Shaping a minibinder for a phosphotransferase IIA protein

The surface this binder covers is built around a helix, with neighboring loops and a short stretch of strand alongside it. Isoleucine, leucine and methionine side chains make much of the patch oily, glycines leave low spots along the helix, and lysines and arginines add positive charge. It belongs to the mannitol/fructose-specific IIA component (Ntr-type) of a phosphotransferase system from Spirochaetaceae.

The target sequence is: MIFTELDESLVRPGMTAENKDDVVDQMLQMLAATGKVGDVAAAREALIANEQRTATGMQHGIAIPHAKTEAVDELLACVAVTTKPIDCSAVDGKPSRIFIMTLSPPDRVGPHIRFLSEIGRILKSRKVRDRVLKAATPAELLQALGGKPA

The starting binder, 63 residues long, is: GKEEKRRILKKIQRMLEEAKRNKDYDLLELVWFLTFNVDAEDEEQYQTEQSILDQIIDFIDSQ

Folding the sequences together gives this model.
Amino acid sequence: MIFTELDESLVRPGMTAENKDDVVDQMLQMLAATGKVGDVAAAREALIANEQRTATGMQHGIAIPHAKTEAVDELLACVAVTTKPIDCSAVDGKPSRIFIMTLSPPDRVGPHIRFLSEIGRILKSRKVRDRVLKAATPAELLQALGGKPA
Amino acid sequence: GKEEKRRILKKIQRMLEEAKRNKDYDLLELVWFLTFNVDAEDEEQYQTEQSILDQIIDFIDSQ
């Protein structure tokens, strides 16, 4: 999967969640709904293990829960925006509302790095982050990210 | 400060060149992580970060 292949089923504004584990579980369900996650329990364990090894909270209210797992045959990604800030132990000490989840096969790291670089270019813009936070529908969120319309 | 972040970005650029030269994808991922978490203080630093991310994209696309 590349960044421009995000569609309305892979972006979710207005996600209600109480904590990071809740966000991760909901986002994994979004990816599982594609039918492209073979062993969902293994994918969940990989996400938990990676979080314990490397903090996924970034700057500017962004968190990137991610894992390398054999549960997928290609890079899968989804985006969620939560209704309230969630503590993700981010590097700037601020809570997160913009979440990007990636699952990548362990032997296919190029597509993962390319996807992260493209979304990083976009989300380093404060204007883009503001539009992402204001999106009320999947179509609006997708447009704020510069993705293809459905 | 501003001068410290400029020095950090120059170090990241050298790491990027090493990663591209050696096709070292673990190092390339570290370059992304470090670049994304630099809190750019001015337009020059912001554009340097954008250039690093563009170079990662271009490198991957050329493989």
């Amino acid at each position: 999967m590349i960044f421009t292949e995000l569609d309305e089923s892979l972006v979710r504004p207005g996600m209600t969640a109480e904590n990071k584990d809740d966000v991760v579980d909901q986002m994994l369900q979004m990816l599982a709904a594609t039918g492209k996650v073979g062993d969902v329990a293994a994918a969940r364990e990989a996400l938990i293990a990676n979080e314990q090894r490397t903090a996924t909270g970034m700057q500017h209210g962004i968190a990137i829960p991610h894992a390398k797992t054999e549960a997928v045959d290609e890079l899968l990604a989804c985006v969620a925006v939560t209704t309230k800030p969630i503590d993700c132990s981010a590097v700037d000490g601020k809570p997160s509302r913009i979440f990007i989840m990636t699952l990548s096969p362990p032997d296919r790291v190029g597509p993962h790095i390319r996807f992260l670089s493209e979304i990083g270019r976009i989300l380093k813009s404060r204007k883009v982050r503001d539009r992402v936070l204001k999106a009320a529908t999947p179509a609006e969120l997708l447009q704020a990210l510069g993705g293809k319309p459905a | 400060g501003k001068e410290e972040k400029r020095r950090i970005l120059k170090k990241i650029q050298r790491m990027l060149e090493e990663a591209k030269r050696n096709k070292d994808y673990d190092l390339l991922e570290l370059v992304w992580f470090l670049t994304f978490n630099v809190d750019a203080e001015d337009e020059e630093q912001y554009q340097t970060e954008q250039s690093i991310l563009d170079q990662i994209i271009d490198f991957i696309d050329s493989q």

All structures and binding effects here are model predictions, so experiments might tell a different story.

The binder faces the target with its second and third helices. From the second, Y25, L28, W32, F33 and F36 reach mostly nonpolar surface. From the third, L53, I56, I57 and I60 lie along the target helix, while E49, D54 and D61 form salt bridges with the target's K124, R121 and R114, respectively. Each design below is made from the running best and compared with it, beginning with this starting binder.

The first design, D39S+I56Y, comes out behind in the prediction. In the binder's loop, D39 rests against the target's Q59, and serine makes a hydrogen bond to that residue instead. On the third helix, tyrosine at 56 keeps the isoleucine's contact with target S117 and extends to I113. Both look like reasonable interactions, so the contacts do not explain the result. Neither change is kept.

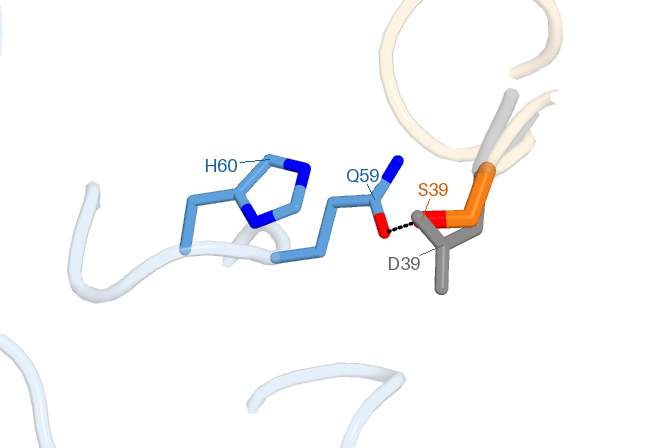
D39S beside target Q59 and H60, with the old side chain in gray, the new one in orange and target residues in blue. Throughout, dashed lines are the polar contacts of just the one model drawn; some don't hold up in repeat predictions, and the text doesn't count them.

Y25L+W32F is predicted to diminish binding. Both changes shrink aromatic residues on the second helix. Y25 covers the target's V109, G110 and I113, whereas leucine finds no lasting contact. W32 lies against target I64, L116 and S117 and donates a hydrogen bond to the L116 backbone. Phenylalanine, which has no ring NH to donate, keeps I64 but shifts toward M58, I62 and G120. Either loss could account for the outcome.

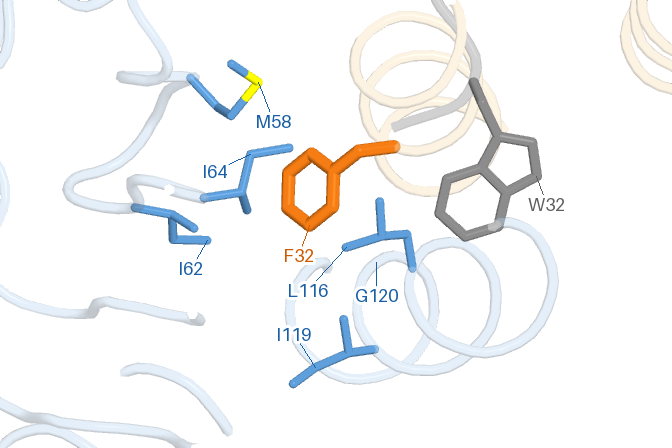
W32F among target M58, I62, I64, L116 and G120, with the old binder laid onto the new pose.

With Y25F+Q50D, predicted affinity is far lower. The model cannot place this variant reliably, so there are no new contacts to read. Position 25 loses only its hydroxyl. On the third helix, Q50 had hydrogen-bonded to the backbone of target R121, a bond that the shorter, charged aspartate may be unable to replace.

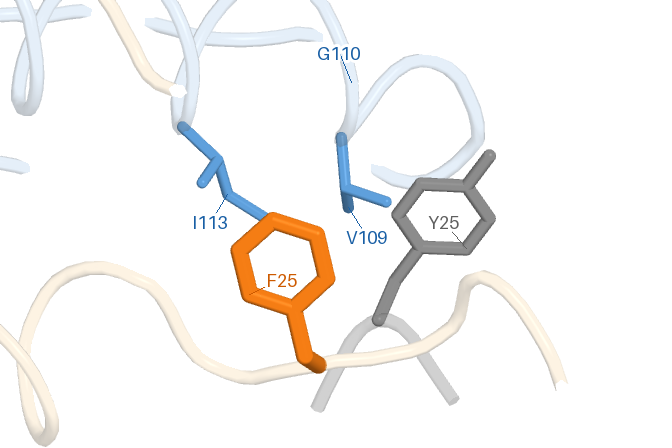
Y25F near target V109, G110 and I113, with the variant laid onto the earlier design's pose.

L53W is predicted to boost binding by a large margin. In the middle of the third helix, leucine touches the target's G120 and R121. Tryptophan keeps both and spreads to S117 and K124. Because glycine has no side chain, G120 leaves a shallow depression in the target helix, and a broad, flat ring probably covers it better than a branched leucine does. This design becomes the running best.

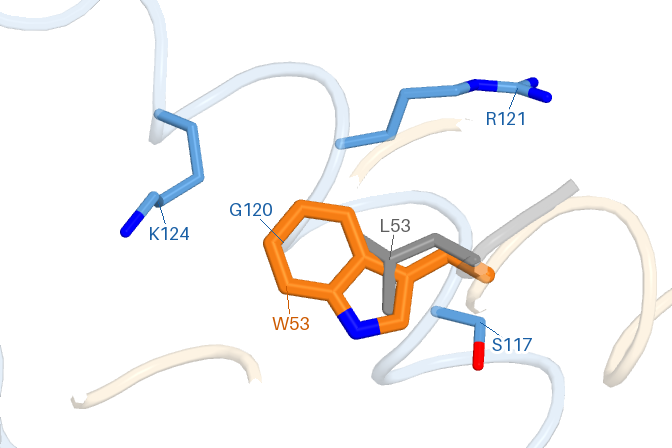
L53W with target S117, G120, R121 and K124.

I57N, one turn farther along, is computed to be strongly unfavorable. The isoleucine leans on target R114, S117 and E118, while asparagine retains R114 and hydrogen-bonds to S117. Elsewhere, binder L28 loses touch with target I113, and W53 with S117. A polar amide must give up water to enter an interface, and the new hydrogen bond may not repay that cost.

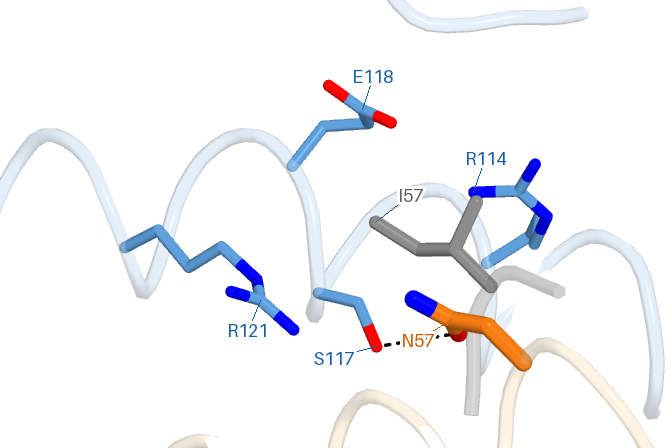
I57N with target R114, S117, E118 and R121.

F33Y+I57A comes out ahead in the prediction. On the second helix, F33 touches target M58, H66 and L116 in the running best, and tyrosine touches only M58. Alanine at 57 likewise keeps only target R114. Meanwhile, binder W32 trades its contact with target S117 for the nonpolar I119. A smaller residue at 57 might let the helices settle differently, but the contacts offer no clear explanation, and neither change can take the credit alone. Both are carried forward with W53.

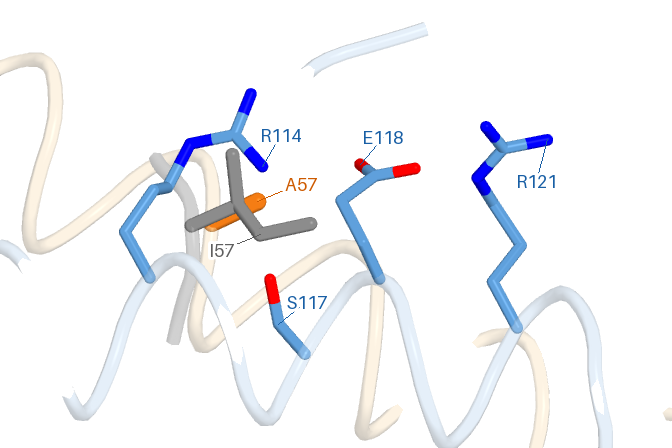
I57A facing target R114, S117, E118 and R121.

Predicted affinity is lower for N37Q+W53S. At the end of the second helix, glutamine preserves the asparagine's hydrogen bonds with target Q59, though it now rests against M58 instead of Q59 and V91. The larger difference is at 53. Tryptophan covers target G120, R121 and K124 and, in the running best, hydrogen-bonds to the G120 backbone. Serine only grazes this area, so the missing ring is the likelier cause.

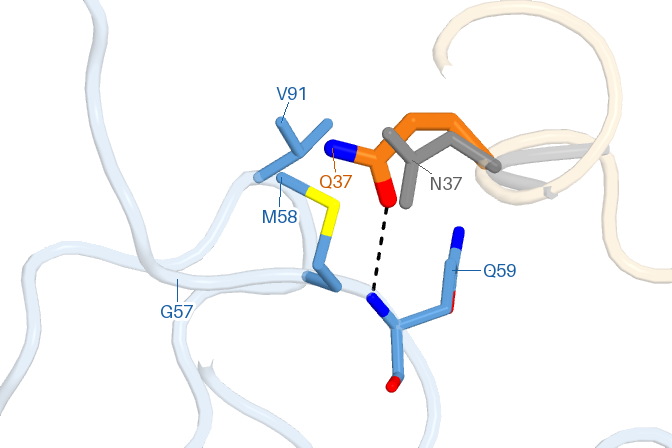
N37Q beside target G57, M58, Q59 and V91.

I56E+D61R falls far behind in the prediction, with no dependable bound arrangement. These third-helix changes put a charge where I56 met target S117 and reverse the charge that paired D61 with target R114. Burying an acid and bringing two arginines together could each be costly.

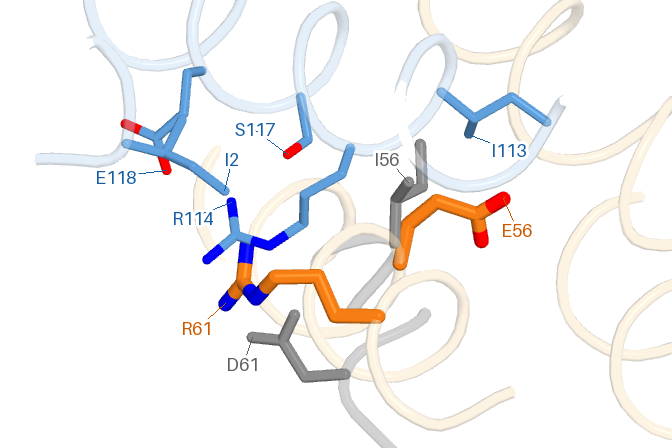
I56E+D61R near target I113, R114, S117 and E118, with the variant laid onto the earlier design's pose.

M15K+W32F is predicted to diminish binding sharply. Position 15, on the first helix, has no stable contact with the target before or after, although lysine could affect the binder's own fold. Phenylalanine at 32 still touches target I64 and L116, but exchanges I119 for G120 and loses the hydrogen bond to the L116 backbone. Both designs containing W32F lose that bond and fare worse, which suggests that the tryptophan matters, though neither tests it alone.

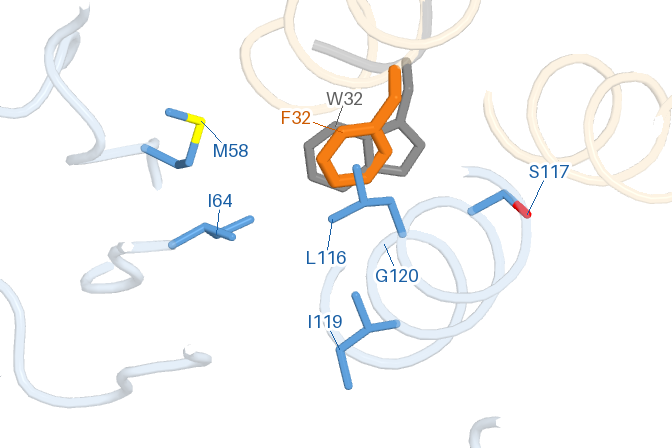
W32F surrounded by target M58, I64, L116, S117, I119 and G120.

The pair Y46E+A57E is computed to be highly unfavorable. In the running best, these third-helix positions touch the target's K124 and R114, so acids might seem natural partners. Yet the model settles on no trustworthy complex. Possible reasons are the loss of the tyrosine ring against the lysine's long side chain and the placement of a new negative charge near target E118.

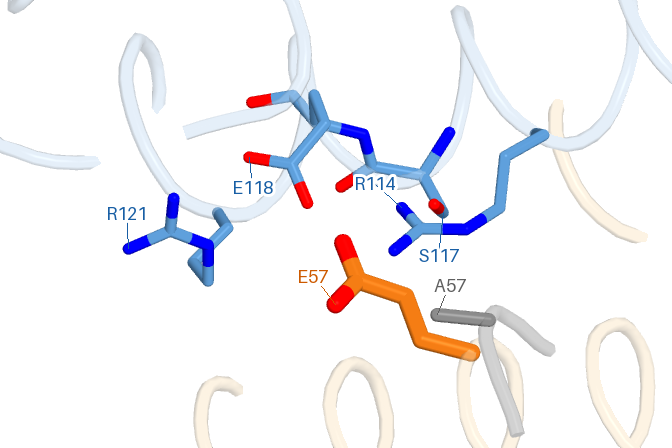
A57E near target R114, S117, E118 and R121, with the variant laid onto the earlier design's pose.

For I60W, predicted affinity is much lower. Near the end of the third helix, isoleucine fits against target G110, I113 and R114, but the larger tryptophan reaches only G110. Farther away, binder Y46 loses target K124, and W53 loses its hydrogen bond to G120. The ring seems too bulky for this spot and may shift the whole helix, a cost that new salt bridges elsewhere apparently do not offset.

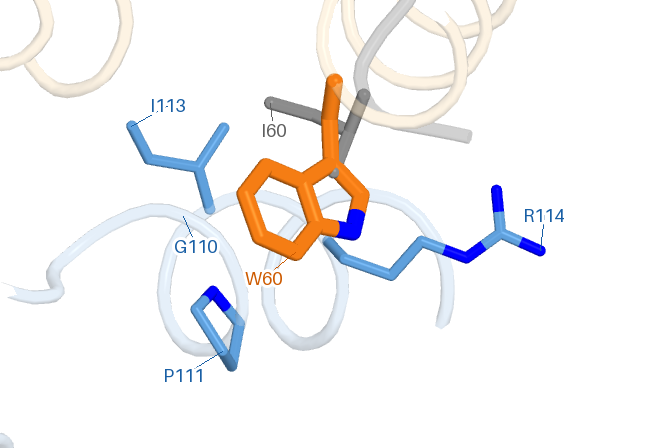
I60W with target G110, P111, I113 and R114.

A57Q on its own comes out far behind in the prediction. Glutamine adds target S117 to the alanine's contact with R114. However, binder W32 and F36 both lose target I119, and binder E29 loses its salt bridge to target K68. As with asparagine, an amide here appears to gain a local interaction while disturbing nonpolar contacts elsewhere.

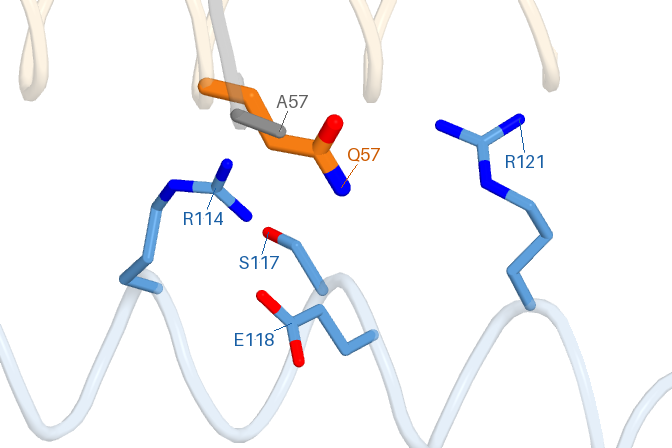
A57Q beside target R114, S117, E118 and R121.

F36D+D61Y is predicted to diminish binding severely, and its placement on the target is too uncertain to interpret. In the running best, F36 spans target M58, I62, I119, G120 and K124, a largely nonpolar site that should suit aspartate poorly. Tyrosine at 61 also removes the charge needed for the salt bridge with target R114.

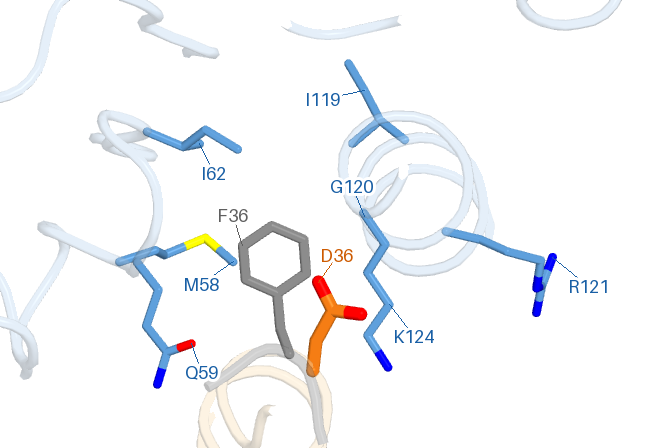
F36D among target M58, I62, I119, G120 and K124, with the variant laid onto the earlier design's pose.

The single change F36Q is computed to be very unfavorable. Of the phenylalanine's partners on the target, glutamine keeps only M58, and the hydrogen bond from the binder's backbone to K124 disappears. Neighboring N37 also loses its bond to the backbone of target Q59. This design isolates position 36 and suggests that its ring anchors the end of the second helix between the target's loop and helix.

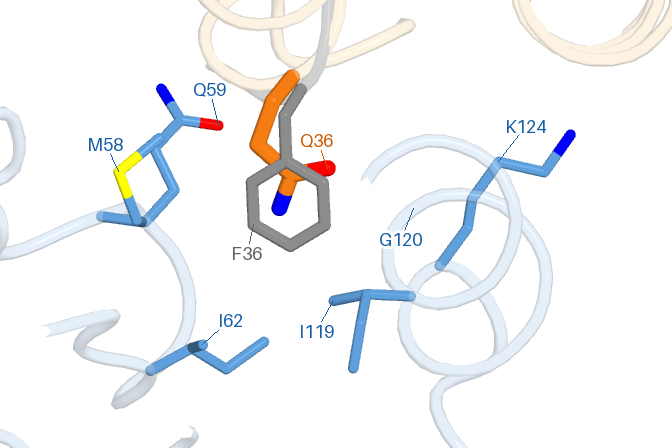
F36Q with target M58, Q59, I62, I119, G120 and K124.

With K11E+W53F, predicted affinity is higher. Position 11 sits on the first helix and makes no persistent target contact with either side chain. Phenylalanine at 53 covers target G120, R121 and K124 as tryptophan did, but cannot hydrogen-bond to the G120 backbone. Binder Q50 now makes that bond, and D54 regains its salt bridge with target R121. The smaller ring may leave its neighbors more room, although an indirect contribution from K11E cannot be excluded. Both changes enter the running best.

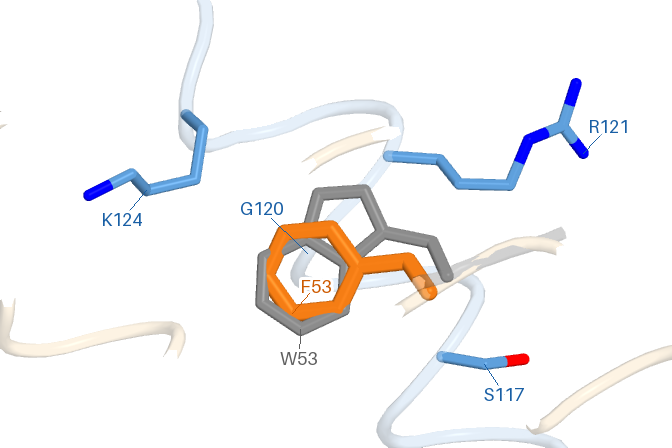
W53F against target S117, G120, R121 and K124.

F53Y+A57Q comes out behind in the prediction. Tyrosine retains the phenylalanine's contacts and adds target S117, while glutamine keeps target R114 and hydrogen-bonds to E118 and R121. The added contacts do not explain the decline. Given its earlier result alone, A57Q is the likelier cause, and the effect of tyrosine at 53 remains open.

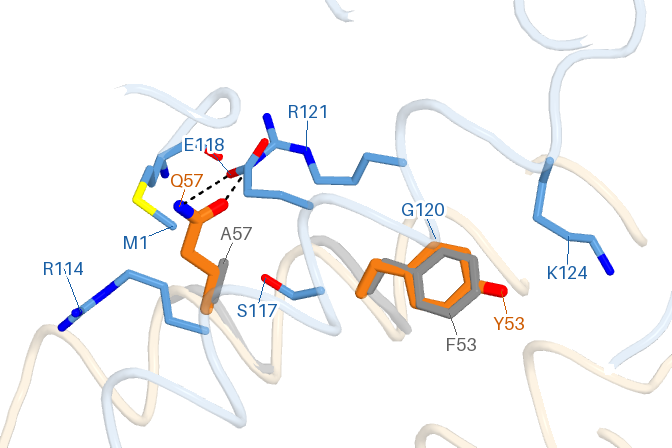
F53Y+A57Q along target R114, S117, E118, G120, R121 and K124.

Y33L leaves predicted affinity about the same. Leucine lies against target M58 just as tyrosine does, which suggests that this contact needs some nonpolar surface but neither a ring nor a hydroxyl. The running best keeps Y33.

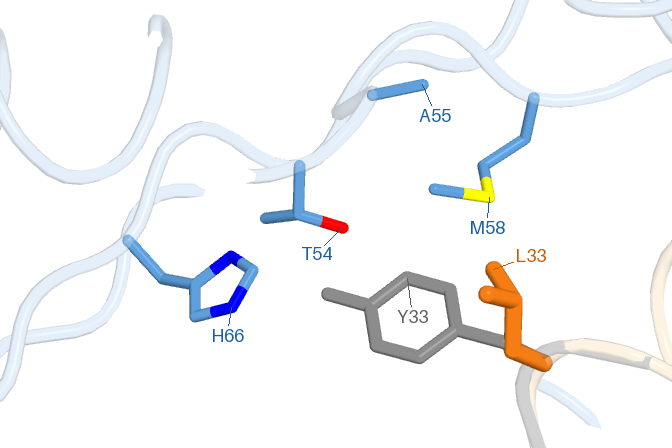
Y33L near target T54, A55, M58 and H66.

The best design overall is therefore K11E+F33Y+L53F+I57A, written relative to the start. It comes out far ahead of the starting binder in the prediction, and its interface is modelled with confidence.

Its sequence is: GKEEKRRILKEIQRMLEEAKRNKDYDLLELVWYLTFNVDAEDEEQYQTEQSIFDQIADFIDSQ

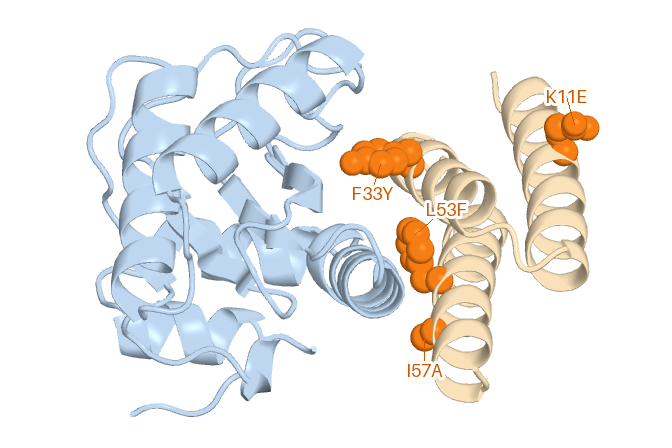
The whole final complex, with the target in pale blue, the binder in pale orange and the side chains that differ from the start as orange spheres.

The predictions favor a binder that lays aromatic rings over the target surface from L116 to K124 and the adjoining M58, I62 and I64. The clearest evidence is for phenylalanine at binder position 36 and a flat ring, phenylalanine or tryptophan, at 53 over target G120. Paired changes also point to tryptophan at 32, with its hydrogen bond to the target's backbone, and more tentatively to tyrosine at 25. Position 33 is more forgiving, accepting tyrosine or leucine.

Around that core, the favored design keeps isoleucine at 56 and 60, alanine at 57, and hydrogen bonds from N37 and Q50. Its acids E29, E49, D54 and D61 pair with the target's K68, K124, R121 and R114, respectively, though none is tested alone. The predictions argue against polar replacements at 36, amides at 57 and tryptophan at 60, and designs that add an acid at 56 or 57 or remove the one at 61 also fare poorly. On this surface, they favor keeping the central rings well seated over adding hydrogen bonds around them.